# Editing a nanobody against a Mesorhizobium nuclear transport factor 2 family protein

The target was a nuclear transport factor 2 family protein from Mesorhizobium.

Target sequence: MDESCTWHTPGKSPIAGDYEGREATFGQFGRYGGETNGTFRADLLHVMASEDGRVVGVHRNTGERNGKRLDVLCCIVFDIKNGKVIDGREHFYDLYAWDAFWA

Starting nanobody, numbered sequentially along the chain: DVQLVESGGGLVQAGGSLRLSCAASGFTSDDYYRYWGRQAPGKGREWVSGISYSGKYKAYASSVKGRFTISRDNAKNTLYLQMNNLKPEDTALYYCVKIRMSIGGGLLSFRFKAYWGQGTQVTVSS

The two are predicted to dock like this:
């Protein structure tokens, strides 16, 4: 991750937002870990790239929080420069399930 | 090794205030996120509030928002939780947690490891 990278989490939940910089981005990831008591996992399933170098990763996100269980797929559109992620934008297969988990 | 020691708990009347502290030692360079959790009698563990390394990004559970304030002093490697307007429902063992994130693969596969303190008891009488 680049020092000035940005991250974009969609939806209407308390964790949704635009995060500027590596600290804010890793803080968002830390929130996933913290709010799930260490159970959050993001497992990379597929990587796709366009001819002009746009990269999409498909991840399976799982975890437990407040008696709820998360198991959703997420497409993350990455901008990559000099071998480092400089932007990531999450697009969930089921955004309703994502929002309900973090409610 | 990482050690987390909480202090500042006690018995307090409803409406009162307490300030919890968590001193950390054995610190590593990947301290991106710390949080306070609590466990009330007969309930599972509940995340309460978290904070980023610089303190710029803070978050609160809805049950405590507006009453609790998280902060940190990185020079002292200490995490704080200011608890105001306490309610009997806030009675719990409060513990601090440091999260270490492991990133596997090239595109952000995540694993987390949590380091836990022993906790400090907060009891709020009605």
């Amino acid at each position: 991750m680049d020092e000035s990278c940005t991250w974009h989490t969609p939806g209407k939940s308390p964790i949704a937002g635009d995060y500027e910089g590596r600290e804010a981005t890793f803080g968002q990831f830390g929130r996933y870990g913290g709010e799930t008591n260490g159970t959050f996992r993001a497992d990379l399933l597929h990587v796709m790239a366009s001819e002009d170098g746009r990269v999409v990763g498909v991840h399976r996100n799982t975890g437990e929080r407040n008696g709820k269980r998360l198991d959703v797929l997420c497409c993350i559109v990455f901008d990559i420069k000099n071998g480092k992620v400089i932007d990531g934008r999450e697009h969930f297969y089921d955004l309703y399930a994502w929002d309900a988990f973090w409610a | 090794d990482v050690q987390l020691v909480e202090s500042g708990g006690g018995l307090v009347q409803a409406g009162g205030s307490l300030r919890l502290s968590c001193a950390a030692s054995g610190f590593t360079s990947d301290d991106y996120y710390r949080y306070w959790g609590r466990q009330a009698p007969g309930k599972g563990r509940e995340w309460v509030s978290g904070i980023s390394y610089s303190g710029k990004y803070k978050a609160y559970a809805s049950s405590v928002k507006g009453r609790f304030t998280i902060s940190r002093d990185n020079a002292k490697n200490t995490l704080y939780l200011q608890m105001n307007n306490l309610k009997p429902e806030d009675t719990a063992l409060y513990y601090c947690v440091k999260i270490r994130m492991s990133i596997g693969g090239g595109l952000l596969s995540f694993r987390f490891k949590a380091y836990w303190g022993q906790g400090t008891q907060v009891t709020v009488s009605s």

All structures and outcomes here were computed, and none has been tested experimentally.

## Candidate 1

Editing the binder's CDR2 with Tyr53 to Phe and Ser54 to Arg was predicted to be neutral. Phe53 sat more firmly against target Glu23. Arg54 kept the backbone hydrogen bond to that glutamate but traded serine's other hydrogen bond for packing, while binder Gly55 and Lys56 added backbone bonds to it. These extra contacts brought no net gain, and the starting design stayed.

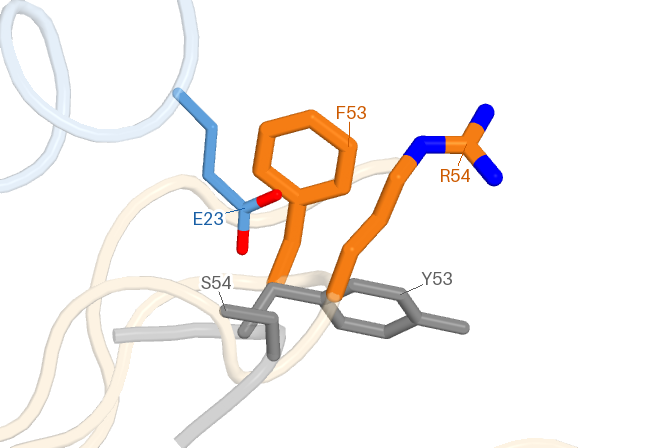
Tyr53 to Phe and Ser54 to Arg beside Glu23, with old side chains gray, new ones orange and target residues blue. Dashes in these pictures mark polar contacts in a single prediction; the discussion ignores those that don't recur across predictions.

## Candidate 2

Tyr57 to Val in CDR2 and Leu107 to Ala in CDR3 were together predicted to weaken binding. Tyr57 had rested on target Ala24, and Leu107 on the hydrophobic group of target Leu44, Val47 and Phe78. The candidate could not be placed reliably and was dropped. Alanine may have left that patch underfilled, though either edit could have been responsible.

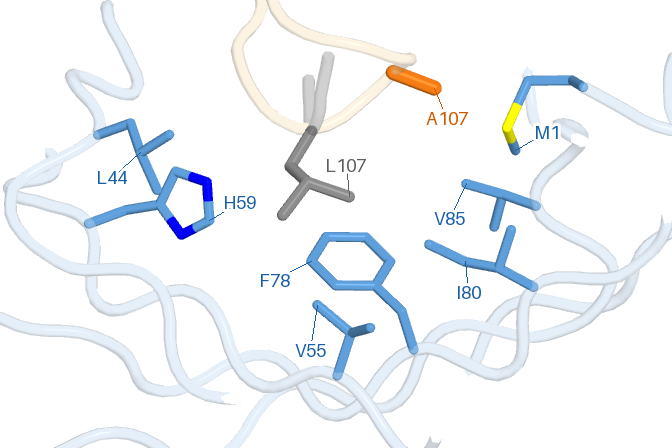
Leu107 to Ala, with target Leu44, His59 and Phe78 among the surrounding residues.

## Candidate 3

With Tyr32 to Ile in CDR1 and Arg111 to Lys in CDR3, the modelled interaction was about as strong as before. Ile32 only grazed target Phe26, where tyrosine had packed, and Gly30. Lys111 still lay along the like-charged target Arg41 but lacked the salt bridge to Asp43, and binder Trp116 picked up target Asn37. The salt bridge therefore looked dispensable here. Neither edit was kept.

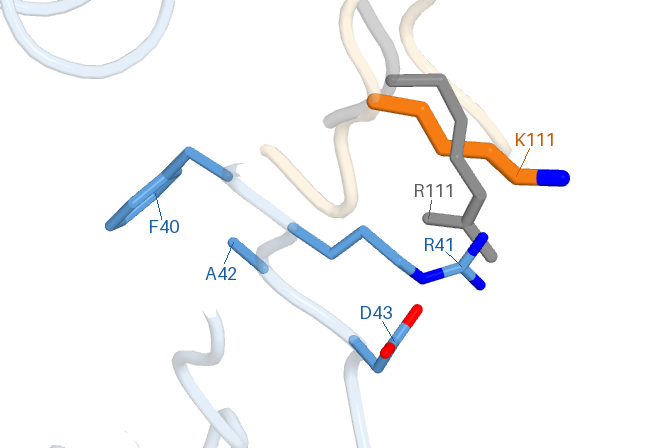
Arg111 to Lys beside target Arg41 and Asp43.

## Candidate 4

Tyr35 to Ile in CDR1, paired with Tyr57 to Leu in CDR2, was predicted to bind better. Ile35 stayed against target Gly34 but gave up the hydrogen bond to Asn37, while Leu57 left target Ala24 and just brushed Arg31. Binder Tyr33 lost target Gly27 but formed a hydrogen bond to Glu35, and framework Trp47 gained a backbone bond to target Asn66.

The smaller side chains may have let their neighbours settle more favorably, although neither edit could be credited alone. This became the best design so far.

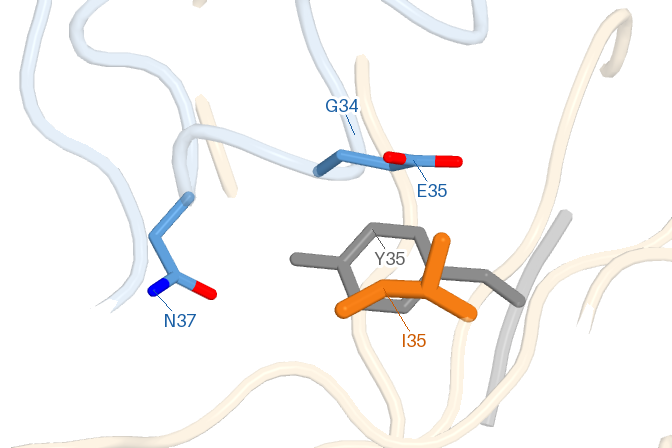
Tyr35 to Ile near target Gly34, Glu35 and Asn37.

## Candidate 5

The CDR3 edits Leu108 to Met and Arg111 to Tyr left predicted binding essentially unchanged. Methionine, also flexible and hydrophobic, reproduced leucine's contacts with target Met1, Trp7, Phe29 and Phe78. Tyr111 lay against target Arg41 without the charge repulsion and replaced the Asp43 salt bridge with a hydrogen bond. The exchange seemed roughly even and was not carried forward.

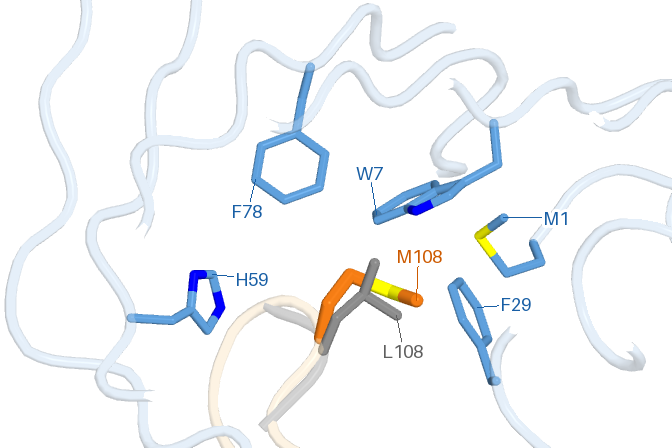
Leu108 to Met among target Met1, Trp7, Phe29 and Phe78.

## Candidate 6

When Tyr33 to Gln in CDR1 was combined with Phe110 to Val in CDR3, the modelled interaction got much weaker. Gln33 retained target Gly30 but lost Arg31 and the hydrogen bond to Glu35. Val110 kept its backbone pairing and contact with target Ala42 but no longer reached Phe29. Contacts elsewhere shifted both ways. Losing both aromatic rings probably left the target's helix poorly covered, and the pair was discarded.

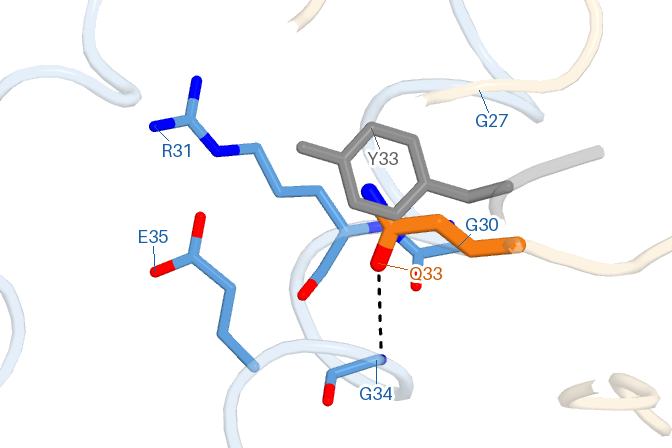
Tyr33 to Gln near target Gly30, Arg31 and Glu35.

## Candidate 7

Tyr53 to Ser in CDR2 with Phe112 to Leu in CDR3 was predicted to be strongly deleterious. No dependable complex emerged, and both edits were dropped. Tyr53 had only skimmed target Glu23, whereas Phe112 had fitted among target Phe29, Gly33, Gly38 and Phe40. A flat ring suits a surface of glycines and aromatics, making its removal the likelier, though unproven, cause.

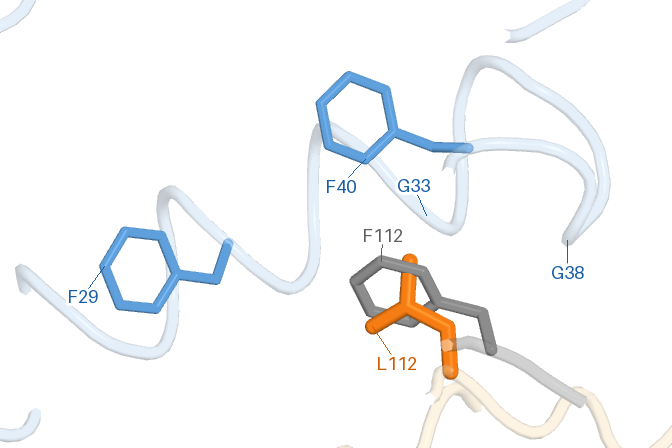
Phe112 to Leu among target Phe29, Gly33, Gly38 and Phe40.

## Candidate 8

On its own, Leu107 to Ile in CDR3 was predicted to bind worse. Isoleucine held on to target Phe78 but lost Leu44, Val47 and the backbone hydrogen bond to His59. Branching closer to the backbone apparently fitted poorly in the loop as it then stood, so leucine remained.

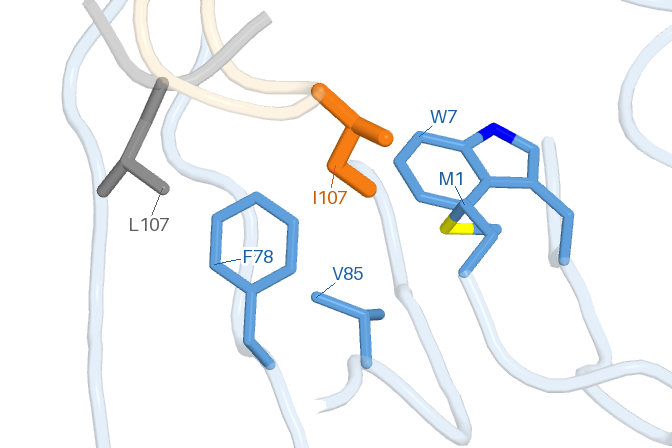
Leu107 to Ile, with the old binder overlaid on the new pose, near target Met1, Trp7, Phe78 and Val85.

## Candidate 9

Two CDR3 edits, Leu108 to Phe and Phe110 to Trp, were predicted to strengthen binding. Phe108 preserved leucine's contacts and added target Val85 and a backbone hydrogen bond to His59. Trp110 kept target Phe29 and the backbone pairing with Ala42, while extending to the target's Trp7, Tyr32 and Phe40. Binder Arg111 also bonded to the backbone of target Ala42.

The larger rings plausibly filled this aromatic pocket more completely. Both were carried forward in the best design so far, their separate contributions unresolved.

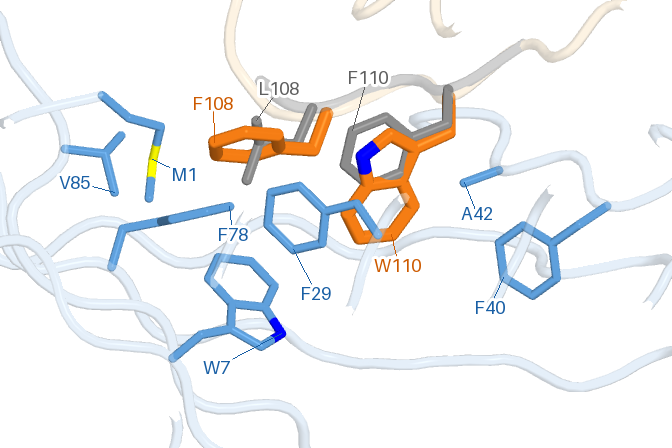
Leu108 to Phe and Phe110 to Trp among target Trp7, Phe29, Phe40, Ala42 and Phe78.

## Candidate 10

Tyr53 to Thr in CDR2 and Leu107 to Tyr in CDR3 made the modelled interaction far weaker. Binder position 53 remained marginal to target Glu23. Tyr107, however, made no lasting contact, giving up target Val47, Phe78 and His59, and neighbouring Phe108 came away from target Met1, Trp7 and Phe29. A bulky ring with a polar tip probably could not occupy leucine's place. Neither edit was retained.

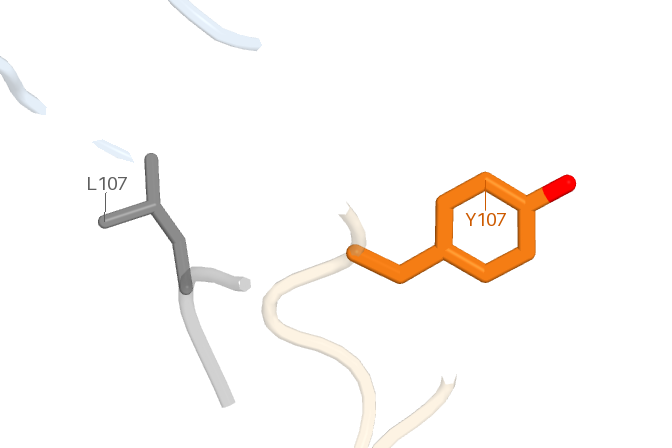
Leu107 to Tyr, with the old binder overlaid on the new pose and no target residue near enough to draw.

## Candidate 11

Arg111 to Pro in CDR3 was predicted to bind much worse. Arginine had contacted target Arg41, the Ala42 backbone and Asp43; with proline, the binder's placement became uncertain. Proline restricts the backbone and lacks an amide hydrogen, so it may have disturbed the adjacent pairing of binder Trp110 with target Ala42. Arginine stayed.

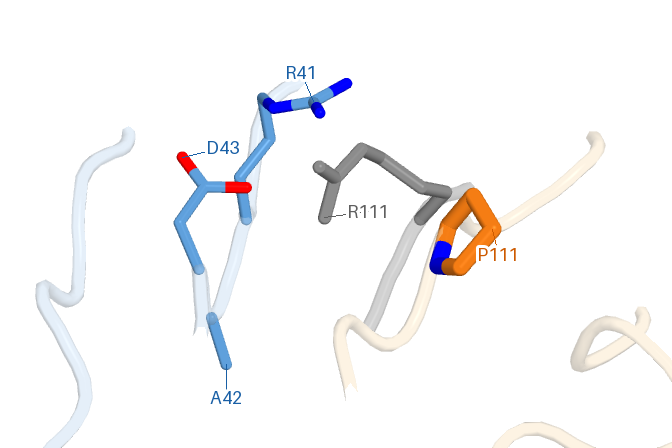
Arg111 to Pro beside target Arg41, Ala42 and Asp43.

## Candidate 12

Leu107 to Ile, now made alongside Phe108 and Trp110, was predicted to be beneficial. This time isoleucine kept the backbone hydrogen bond to target His59 as well as the Phe78 contact, and exchanged Val47 for Val85. Binder Ile103 gained target Phe29, although Phe108 lost target Met1 and Trp7, and Tyr33 lost its bond to target Glu35.

The contacts alone did not clearly explain the gain, but the contrast with candidate 8 suggested that the larger neighbours had changed how position 107 sat. This became the best design so far.

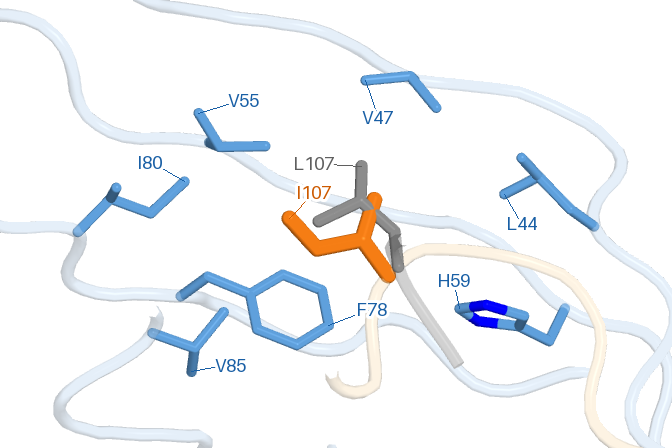
Leu107 to Ile near target Val47, His59, Phe78 and Val85.

## Candidate 13

Predicted binding weakened with the CDR3 edits Ile107 to Met and Ser109 to Tyr. Met107 spread to target Met1, Trp7 and Phe29 but lost the His59 bond, while binder Phe108 took up target Leu44 and Val47. Tyr109 scarcely met target Ala42 and lacked serine's hydrogen bond to the Leu44 backbone. The loop seemed to have rearranged, with broader packing failing to replace its polar anchors. The candidate was set aside.

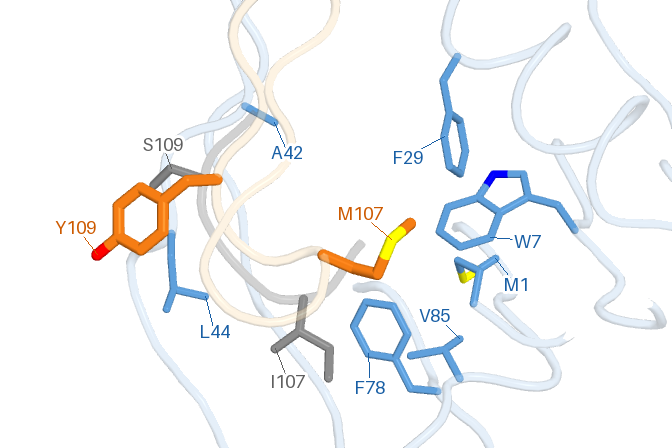
Ile107 to Met and Ser109 to Tyr near target Trp7, Phe29, Ala42, Leu44 and Phe78.

## Candidate 14

Ile99 to Pro and Ile103 to Phe, both in CDR3, were predicted to weaken binding greatly. Ile99 had covered target Gly33 and Gly34, and Ile103 had met target Phe26 and Phe29. Without a trustworthy structure, neither a proline-distorted loop nor crowding by phenylalanine could be singled out. Both isoleucines remained.

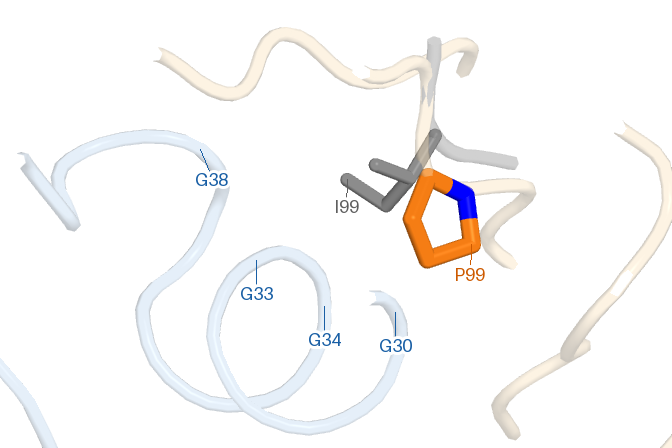
Ile99 to Pro near target Gly33 and Gly34.

## Candidate 15

The single CDR3 edit Arg111 to Thr was predicted to be highly deleterious and was not kept. Threonine still touched target Arg41 but lost the Asp43 salt bridge. Binder Ile103 left target Phe26 and Phe29, Ile107 lost its bond to target His59, and Phe108 moved onto target Leu44 and Phe78.

Since lysine and tyrosine had been tolerated without the salt bridge in earlier paired edits, the likelier problem was a short, branched side chain unsettling the loop.

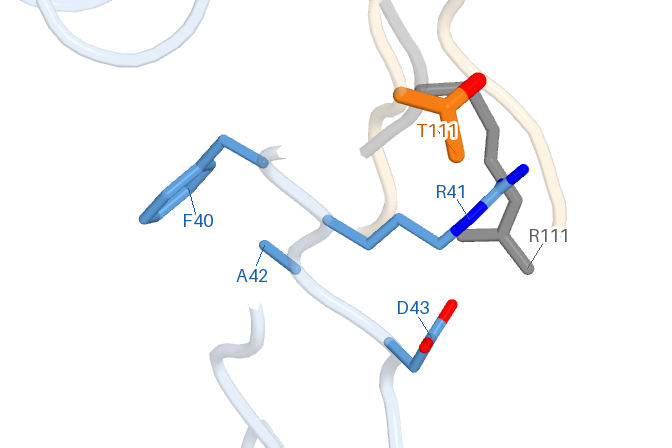
Arg111 to Thr beside target Arg41 and Asp43.

## Candidate 16

Tyr33 to Gly in CDR1 together with Ser109 to Asn in CDR3 was predicted to bind far worse, and no convincing arrangement was found. Glycine removed the ring covering target Gly27, Gly30 and Arg31, while asparagine replaced the small hydroxyl group bonded to the target's Leu44 backbone. Either loss could have mattered, and both edits were dropped.

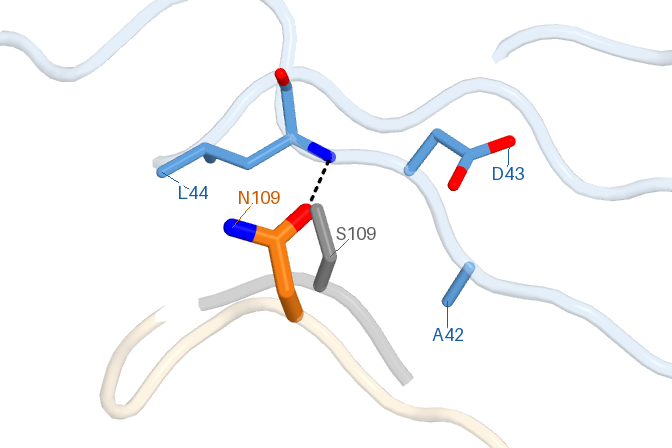
Ser109 to Asn near target Ala42, Asp43 and Leu44.

## What the predictions favor

Candidate 12 was the best overall, carrying Tyr35 to Ile, Tyr57 to Leu, Leu107 to Ile, Leu108 to Phe and Phe110 to Trp. It was predicted to bind far better than the start, with a confidently modelled interface.

Final sequence: DVQLVESGGGLVQAGGSLRLSCAASGFTSDDYYRIWGRQAPGKGREWVSGISYSGKLKAYASSVKGRFTISRDNAKNTLYLQMNNLKPEDTALYYCVKIRMSIGGGIFSWRFKAYWGQGTQVTVSS

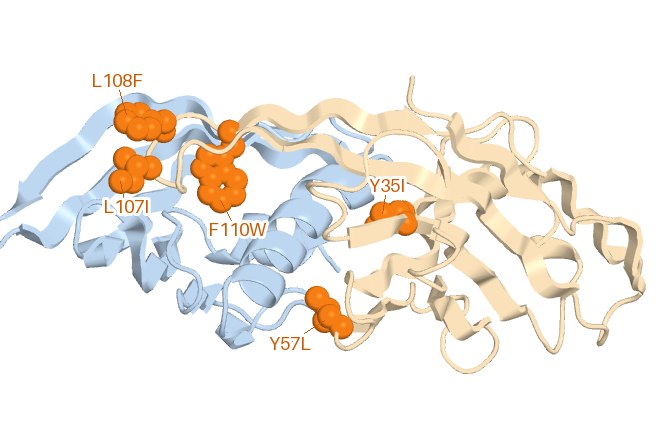
The final complex, with the target pale blue, the binder pale orange and side chains differing from the start as orange spheres.

The predictions favored a hydrophobic CDR3 fitted around target Phe29. That meant Trp110 reaching the target's Trp7 and Tyr32, Phe112 against target Gly33 and Phe40, and Met101 and Ile103 against target Phe26 and Phe29. Binder position 107 suited a branched aliphatic residue beside target Phe78, with isoleucine preferred only once Phe108 and Trp110 were present.

Hydrogen bonds appeared to hold the loop in register: the backbones of binder 107 and 108 to target His59, Ser109 to the target's Leu44 backbone, and Trp110 to target Ala42. Position 111 tolerated long or large side chains, charged or not. Outside CDR3, the favored design kept Tyr33 over the glycine-rich target helix and combined the smaller Ile35 and Leu57.

The clearest things to avoid were proline or threonine at 111. Paired edits also argued, less directly, against removing the rings at 33, 110 or 112, replacing Ser109, placing alanine or tyrosine at 107, or combining Pro99 with Phe103.